The target was UPF0325 protein HCH_00487 from Hahella chejuensis: MTDHLKHIGVADPQRIEKYTLRTEAENDILKIYYKKEKGDLFHRSLKVKFPRLQKQLLVDSGGAKRYENTSEIAPNLLHVLDELDKITSKETEQVDVKEKILKDLRHLERVVNNKIKEIERDLDKLSSR

The starting binder was an antibody Fv: VH: EVQLVQSGAEVKKPGASVKVSCKASGYTFTSYTMHWVRQAPGQGLEWIGGIDPKDGFTVYRRKFQGRVTMTADTSTSTVYMELSSLRSEDTAVYYCARYDYYRDTLVWGQGTLVTVSS VL: DVQVTQSPSSLSASVGDRVTITCRSSQSLDDYYGSGYLSWYLHKPGKAPQLLIYEVDSLESGVPDRFSGSGSGTDFTLTISSLQPEDFATYYCMQNLQLPLTFGQGTKVEIK

Co-folded model of the target and the binder:
Amino acid sequence: MTDHLKHIGVADPQRIEKYTLRTEAENDILKIYYKKEKGDLFHRSLKVKFPRLQKQLLVDSGGAKRYENTSEIAPNLLHVLDELDKITSKETEQVDVKEKILKDLRHLERVVNNKIKEIERDLDKLSSR
Amino acid sequence: EVQLVQSGAEVKKPGASVKVSCKASGYTFTSYTMHWVRQAPGQGLEWIGGIDPKDGFTVYRRKFQGRVTMTADTSTSTVYMELSSLRSEDTAVYYCARYDYYRDTLVWGQGTLVTVSS
Amino acid sequence: DVQVTQSPSSLSASVGDRVTITCRSSQSLDDYYGSGYLSWYLHKPGKAPQLLIYEVDSLESGVPDRFSGSGSGTDFTLTISSLQPEDFATYYCMQNLQLPLTFGQGTKVEIK
């Protein structure tokens, strides 16, 4: 299924060659690269920014309640990444070693960052201010 | 690491031709287009044209149409640019540059000085 | 063809100064999704151009964060927040929305 990809403006998911993901400030930047058309000198890409979700978590349940803001990955980005991973996993083995390493690092960064944020949120819930 | 290594400096007389080579390494040669950009002394950067090494498709800037030919040799991972009917104003440093579609920008060779003098 | 014009053509500045260079295109460089097709290069004599900023505001890996890019549509800016000795060079913007690729005429940043 490519429903989430179509929702963000990907009309033809079969044309996707690869993607990258990076984090800048409070945005996650997804870049989707299309296969180059014959007779064109450009590989075109779609760049989509996903703002981090701001949430308030209760961290002090005493008489004067206190909240902290947290920043989470947008749920629709996670669904889009799942669809992209199914499409691109084989094509990501193109032979540019530096670019492959950077792609692997960005994928790992995504997984690690998601887990770290879950742990940090849980720890913040245990802390009193 | 992506490397673009260009042939050495050339001195030519007006009316002659020059052929500059650009040998690529560190990536899949046929997966990326190659472009040529020049800089005349005291001037800015000027795109000349580009080639897709996969099928040899070329696009040239209008002012160079008819004087420039770009070719690619996939067996040696080398792109060539030939500029004919040279004039003194063609004196410049000529760069090959790989289009990096991860960034939508160029990755440059070291440049080749071509001097046209009588 | 998309024309790209830089301003200023040259400037003199001291180490520590904030430097701003502008680039204006003859048509919008934004695609349907708001992604801009403009990059900034640093160029020193005898060296290949060095990428600083791509896609308007994305900092290239290994480039110091004193460099930043901004803008949209037809107006774009490169900012150096605190000029360093190694930053004295000529700066170019480039559009890659369409062929021919076009560059600004360059901005030479010199020691005051």

The site comprised target strand residues K18, T20, R22, E24, K31, Y33 and R44 to K47, together with loop residues K36, G39 to H43 and E93. Antibody residues carry the prefix VH or VL, unprefixed residues belong to the target, and numbering is sequential along each chain. Every structure and binding outcome here came from computation rather than experiment.

## Variant 1

VH Y101→P replaced an aromatic residue in CDR-H3 of the starting design, which had no reliably modelled position on the target. Predicted binding was essentially unchanged, and the start remained the running best. The variant's placement was also uncertain, leaving no contacts to interpret.

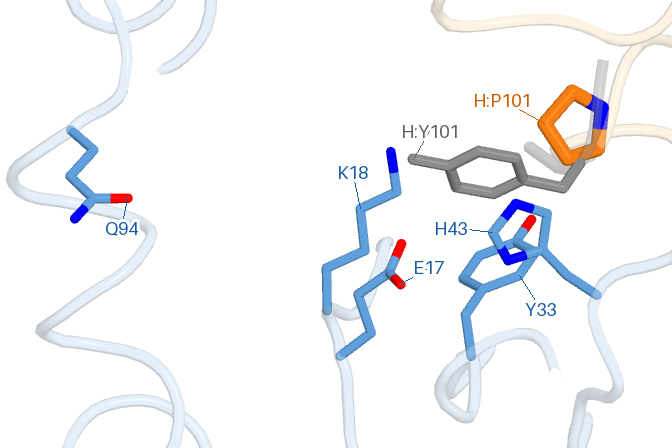
VH Y101→P is shown with target E17, K18, Y33, H43 and Q94, with the old side chain gray, the new one orange and target residues blue. Only one of the repeated predictions is pictured each time, with dashes for its possible hydrogen bonds; only those that persist from model to model count as bonds in the text.

## Variant 2

VL N96→I exchanged a polar CDR-L3 residue, whose contacts could not be assigned, for a branched hydrocarbon. Predicted binding improved, making this the running best. The isoleucine lay against F42, suggesting that a nonpolar surface suited this aromatic ring better than an amide did.

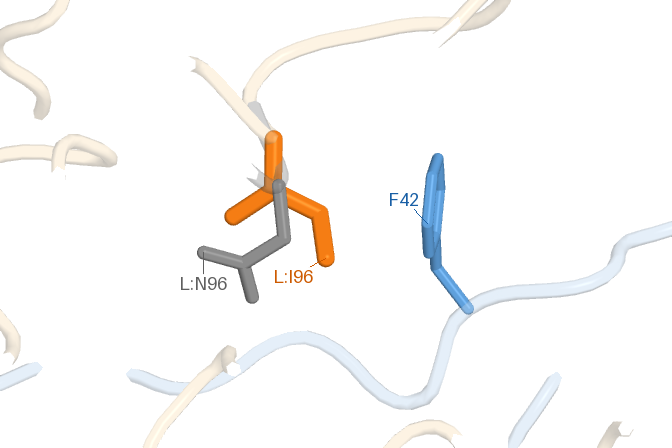
VL N96→I is shown with target F42.

## Variant 3

VH Y99→E, VL Y33→N and VL Y37→L replaced three tyrosines. In CDR-H3, VH Y99 had contacted F42 and hydrogen-bonded to the H43 backbone. In CDR-L1, VL Y33 had touched I8, G9, L46 and V48, bonding to the backbone of the first two, while VL Y37 had grazed R44 and S45.

The combination brought a predicted gain and was carried forward. VH E99 kept the tyrosine's contacts and added packing and a hydrogen bond with the H43 side chain. VL N33 retained L46 and the I8 bond, and VL L37 only brushed R44. Pairing a carboxylate with histidine plausibly helped, although no mutation was tested alone.

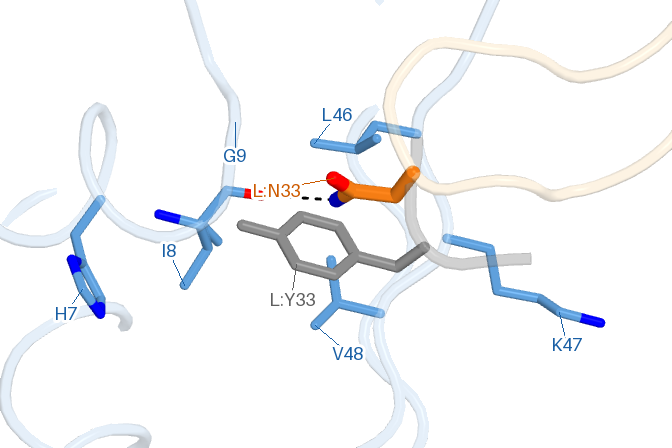
VL Y33→N is shown with target H7, I8, G9, L46, K47 and V48.

## Variant 4

VL Y32→G removed a CDR-L1 ring that had rested on G9. Predicted binding was slightly stronger, and this became the running best. The glycine made no persistent contact, but neighbouring VL N33 traded its I8 bond for a backbone-to-backbone bond with K47. Added flexibility may have let the loop settle against that strand, though hydrogen bonds from VH H35 to L41 and VL I96 to R44 were lost.

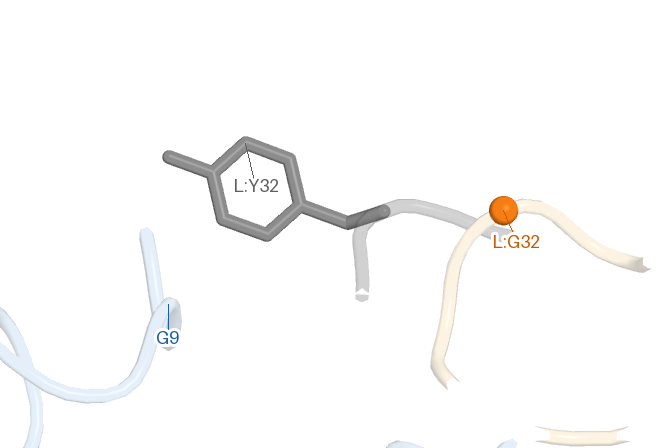
VL Y32→G is shown with target G9.

## Variant 5

VH F57→Y, VH Y101→P and VL N33→D came together. VH F57, in CDR-H2, had covered G39, D40 and L41. VH Y101 had bonded to K18 and contacted Y33 and H43, while VL N33 had engaged L46 and K47.

The variant scored below the running best. VH Y57 bonded to the G39 backbone, but VH P101 offered only a backbone bond to K31, and VL D33 shifted to V48. New CDR-H3 contacts with K117 and D124 apparently failed to compensate for the lost aromatic packing and strand pairing.

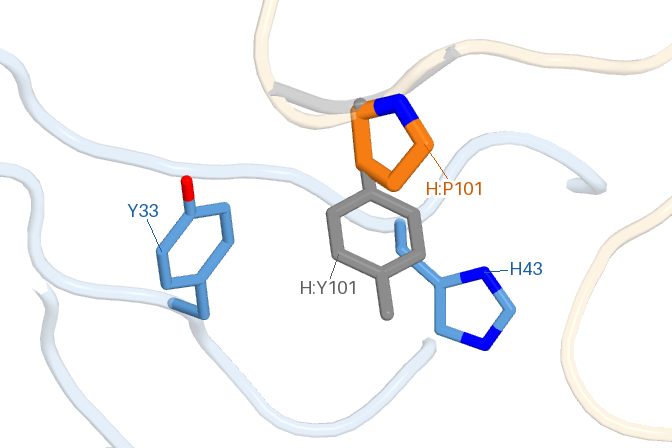
VH Y101→P is shown with target Y33 and H43, with the previous binder superimposed on the new pose.

## Variant 6

VL S35→E placed an acid in CDR-L1, where serine had scarcely reached K47. A slight predicted loss followed. The glutamate formed a salt bridge with K31, bonded to S45 and lay against K47, but VH H35 lost L41 and F42, and VH T33 lost K36. Favourable local chemistry seemed to come at the expense of packing on the target loop.

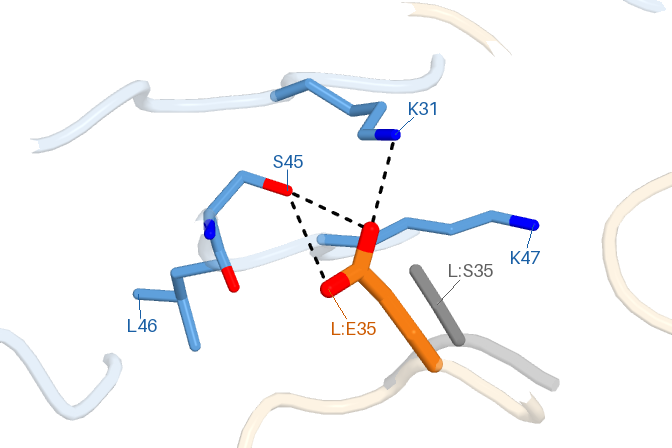
VL S35→E is shown with target K31, S45, L46 and K47.

## Variant 7

VH E99→R reversed the charge of the residue that touched F42 and bonded to both the backbone and side chain of H43. Predicted binding was far weaker. Arginine kept only F42, and VH contacts with K36 and L41 were also lost. A long cationic hydrogen-bond donor probably could not replace an acceptor beside H43, particularly on this lysine-rich surface.

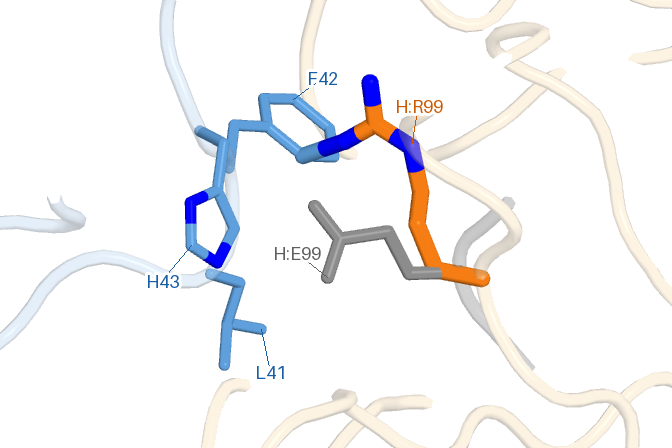
VH E99→R is shown with target L41, F42 and H43.

## Variant 8

VH E99→N, VH Y102→W and VH D104→N all altered CDR-H3. VH E99 had held F42 and H43, and VH D104 had formed a salt bridge with K31. VH Y102 had lain across K18, T20 and Y33, with hydrogen bonds to K18 and K31.

The predicted loss was large. VH N99 bonded to the L41 backbone instead of H43, VH W102 reached H43 but lost T20 and the K18 bond, and VH N104 made only glancing contacts. Removing two acids was a likely cause, although the tryptophan's effect could not be separated.

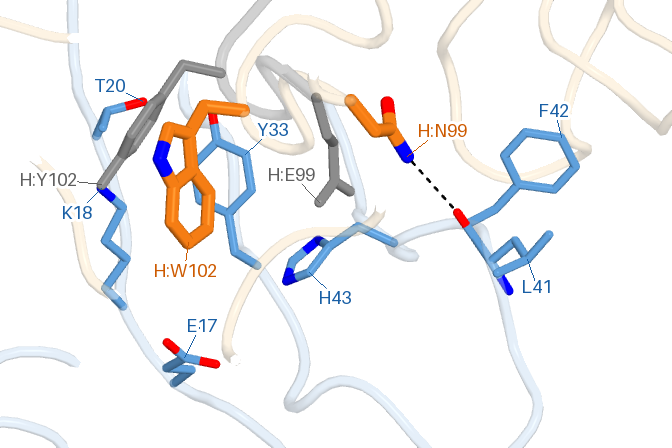
VH Y102→W and VH E99→N are shown with target E17, K18, T20, Y33, L41, F42 and H43.

## Variant 9

VH H35→K, in CDR-H1, accompanied VH E99→Q. The histidine had packed against L41 and F42, and the glutamate against F42 and H43. Predicted binding was sharply reduced. VH K35 hardly reached L41, and VH Q99 kept F42 alone. Glutamine's similar length suggested that charge mattered for holding H43, but placing lysine beside hydrophobic residues could also have been responsible.

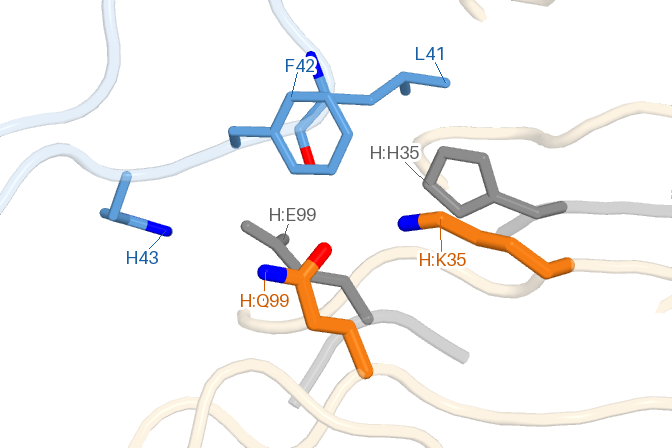
VH E99→Q and VH H35→K are shown with target L41, F42 and H43.

## Variant 10

VH T33→S was combined with VH F57→Y and VL N33→D. The CDR-H1 threonine had touched K36 and L41 and bonded to the L41 backbone. VH F57 had covered G39 to L41, and VL N33 had engaged L46 and K47.

This variant scored far below the running best. VH S33 kept L41 and bonded to K36, but VH Y57 touched only G39, and VL D33 lost the K47 backbone pairing. That pairing had also vanished in variant 5, casting suspicion on the aspartate without isolating it.

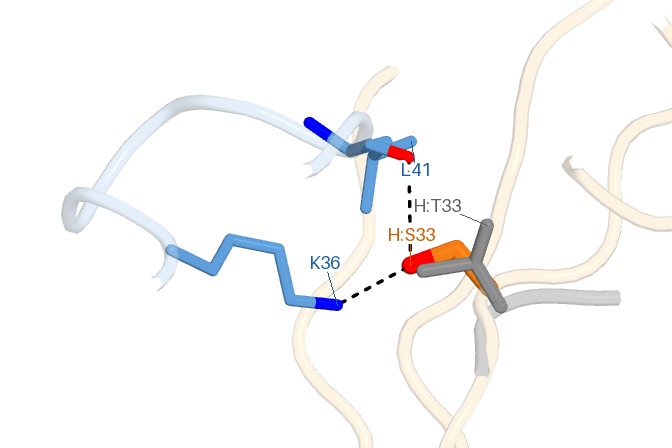
VH T33→S is shown with target K36 and L41.

## Variant 11

VL G34→Y added a ring at a CDR-L1 position that had lightly touched K47. It was predicted to impair binding. The tyrosine contacted R15, Y34 and R44 and bonded to R15, while VL N33 lost L46, VH H35 lost F42 and VH Y102 lost T20. Accommodating its bulk probably displaced the established interface.

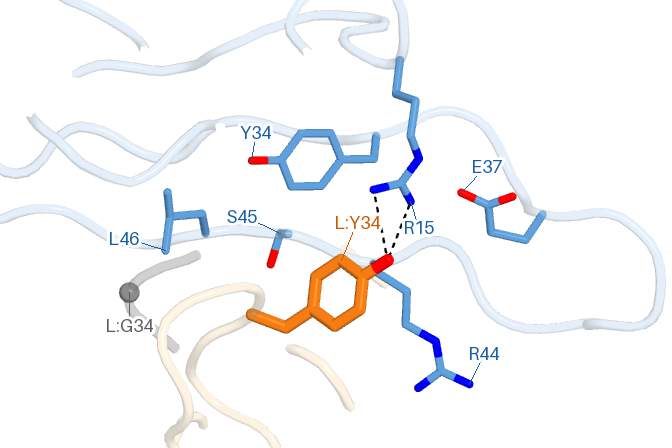
VL G34→Y is shown with target R15, Y34, E37, R44, S45 and L46, with the previous binder superimposed on the new pose.

## Variant 12

VH S31→L, VH E99→D and VL Y54→W were made together. VH S31, in CDR-H1, had grazed H43, VH E99 had bonded to it, and framework residue VL Y54 had brushed R22. Predicted binding was reduced. VH L31 remained peripheral and VL W54 packed against R22, but VH D99 had no stable contact. Aspartate, one methylene shorter, seemed to preserve the charge without the necessary reach, though the other mutations may have contributed.

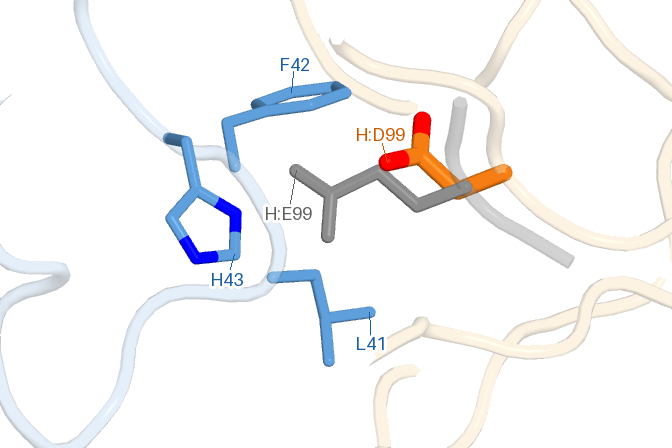
VH E99→D is shown with target L41, F42 and H43.

## Variant 13

VH T33→V replaced a hydroxyl with a methyl in the residue contacting K36 and L41. Predicted binding stayed about level, and the mutation was not kept. Valine still touched L41 but lost its backbone bond and the K36 contact. New CDR-H1 contacts with V95 and D96 may have offset these and other losses along the loop.

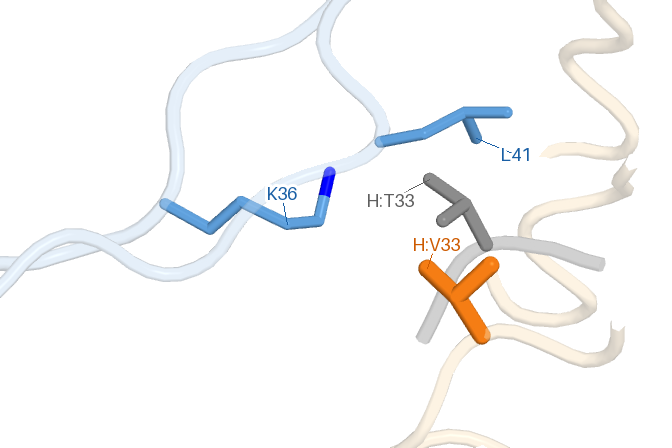
VH T33→V is shown with target K36 and L41.

## Variant 14

VH F57→Y and VL S35→N were introduced into the running best, still variant 4. The phenylalanine had covered G39 to L41, and the serine had skimmed K47. The pair gave a slight predicted gain and was retained.

VH Y57 kept G39 and L41, while VL N35 bonded to both the backbone and side chain of S45. Elsewhere, VH L106 reached F42 and VL I96 regained its R44 bond. The neutral amide may have secured the strand without the disturbance seen with glutamate, but neither mutation could be credited alone.

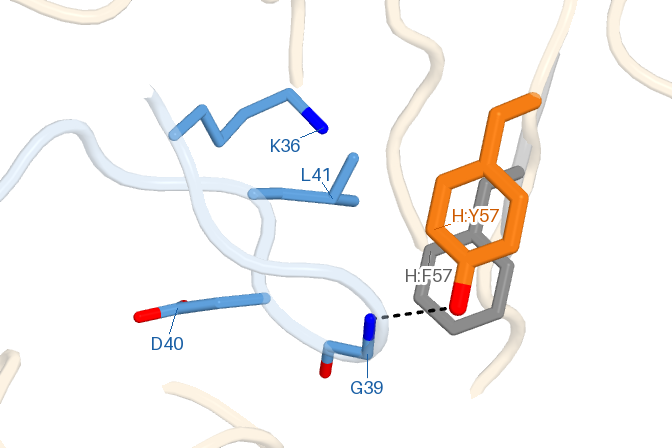
VH F57→Y is shown with target K36, G39, D40 and L41.

## Variant 15

VH Y101→E replaced a ring that had bonded to K18 and rested against K18, Y33 and H43. Predicted binding was about the same, so tyrosine stayed. Glutamate kept Y33 and H43 and formed a salt bridge with K18, but also approached E17. Attraction and repulsion may have roughly cancelled.

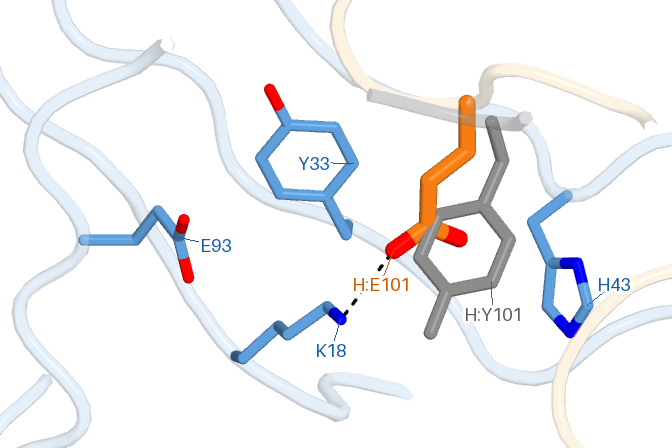
VH Y101→E is shown with target K18, Y33, H43 and E93.

## The final design and the target's preferences

Variant 14 was the overall best, carrying VH F57→Y and VH Y99→E with VL Y32→G, VL Y33→N, VL S35→N, VL Y37→L and VL N96→I. Its predicted binding was far stronger than that of the start, with moderate confidence in the modelled interface.

Its sequence was: VH: EVQLVQSGAEVKKPGASVKVSCKASGYTFTSYTMHWVRQAPGQGLEWIGGIDPKDGYTVYRRKFQGRVTMTADTSTSTVYMELSSLRSEDTAVYYCAREDYYRDTLVWGQGTLVTVSS VL: DVQVTQSPSSLSASVGDRVTITCRSSQSLDDGNGNGLLSWYLHKPGKAPQLLIYEVDSLESGVPDRFSGSGSGTDFTLTISSLQPEDFATYYCMQILQLPLTFGQGTKVEIK

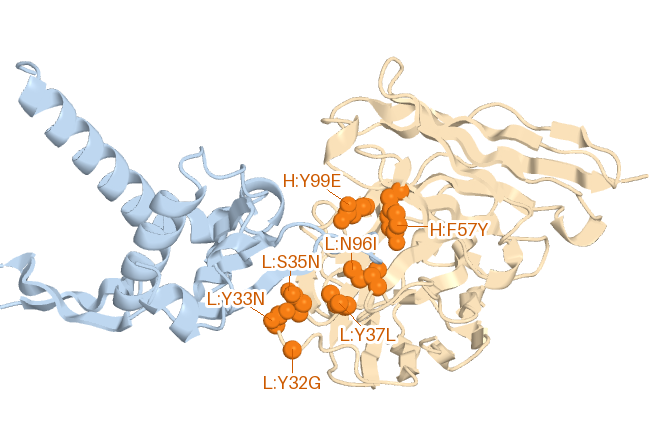
The final complex is shown with the target pale blue, the binder pale orange and side chains differing from the start as orange spheres.

The predictions favoured close packing around L41 and F42. VL I96, VL L101 and VH L106 supplied aliphatic surfaces for F42, while VH T33, VH Y57, VH V59 and VL L99 met L41, and VH H35 touched both. Beside them, VH E99 appeared to offer the charge and length suited to H43, and every variant replacing it scored lower.

Around this core, the preferred design paired acids with lysines: VH D52 with K36, VH D104 with K31, and VL E55 with K31 and K47. VH Y101 and VH Y102 covered K18 and Y33, though the former tolerated glutamate. CDR-L1 fared best with glycines and neutral amides following the strand from S45 to K47.

The predictions argued against cations at VH 99 and possibly VH 35, a bulky ring at VL 34, and, more tentatively, acids at VL 33 and VL 35. New peripheral contacts brought no predicted gain when they cost packing on L41 and F42.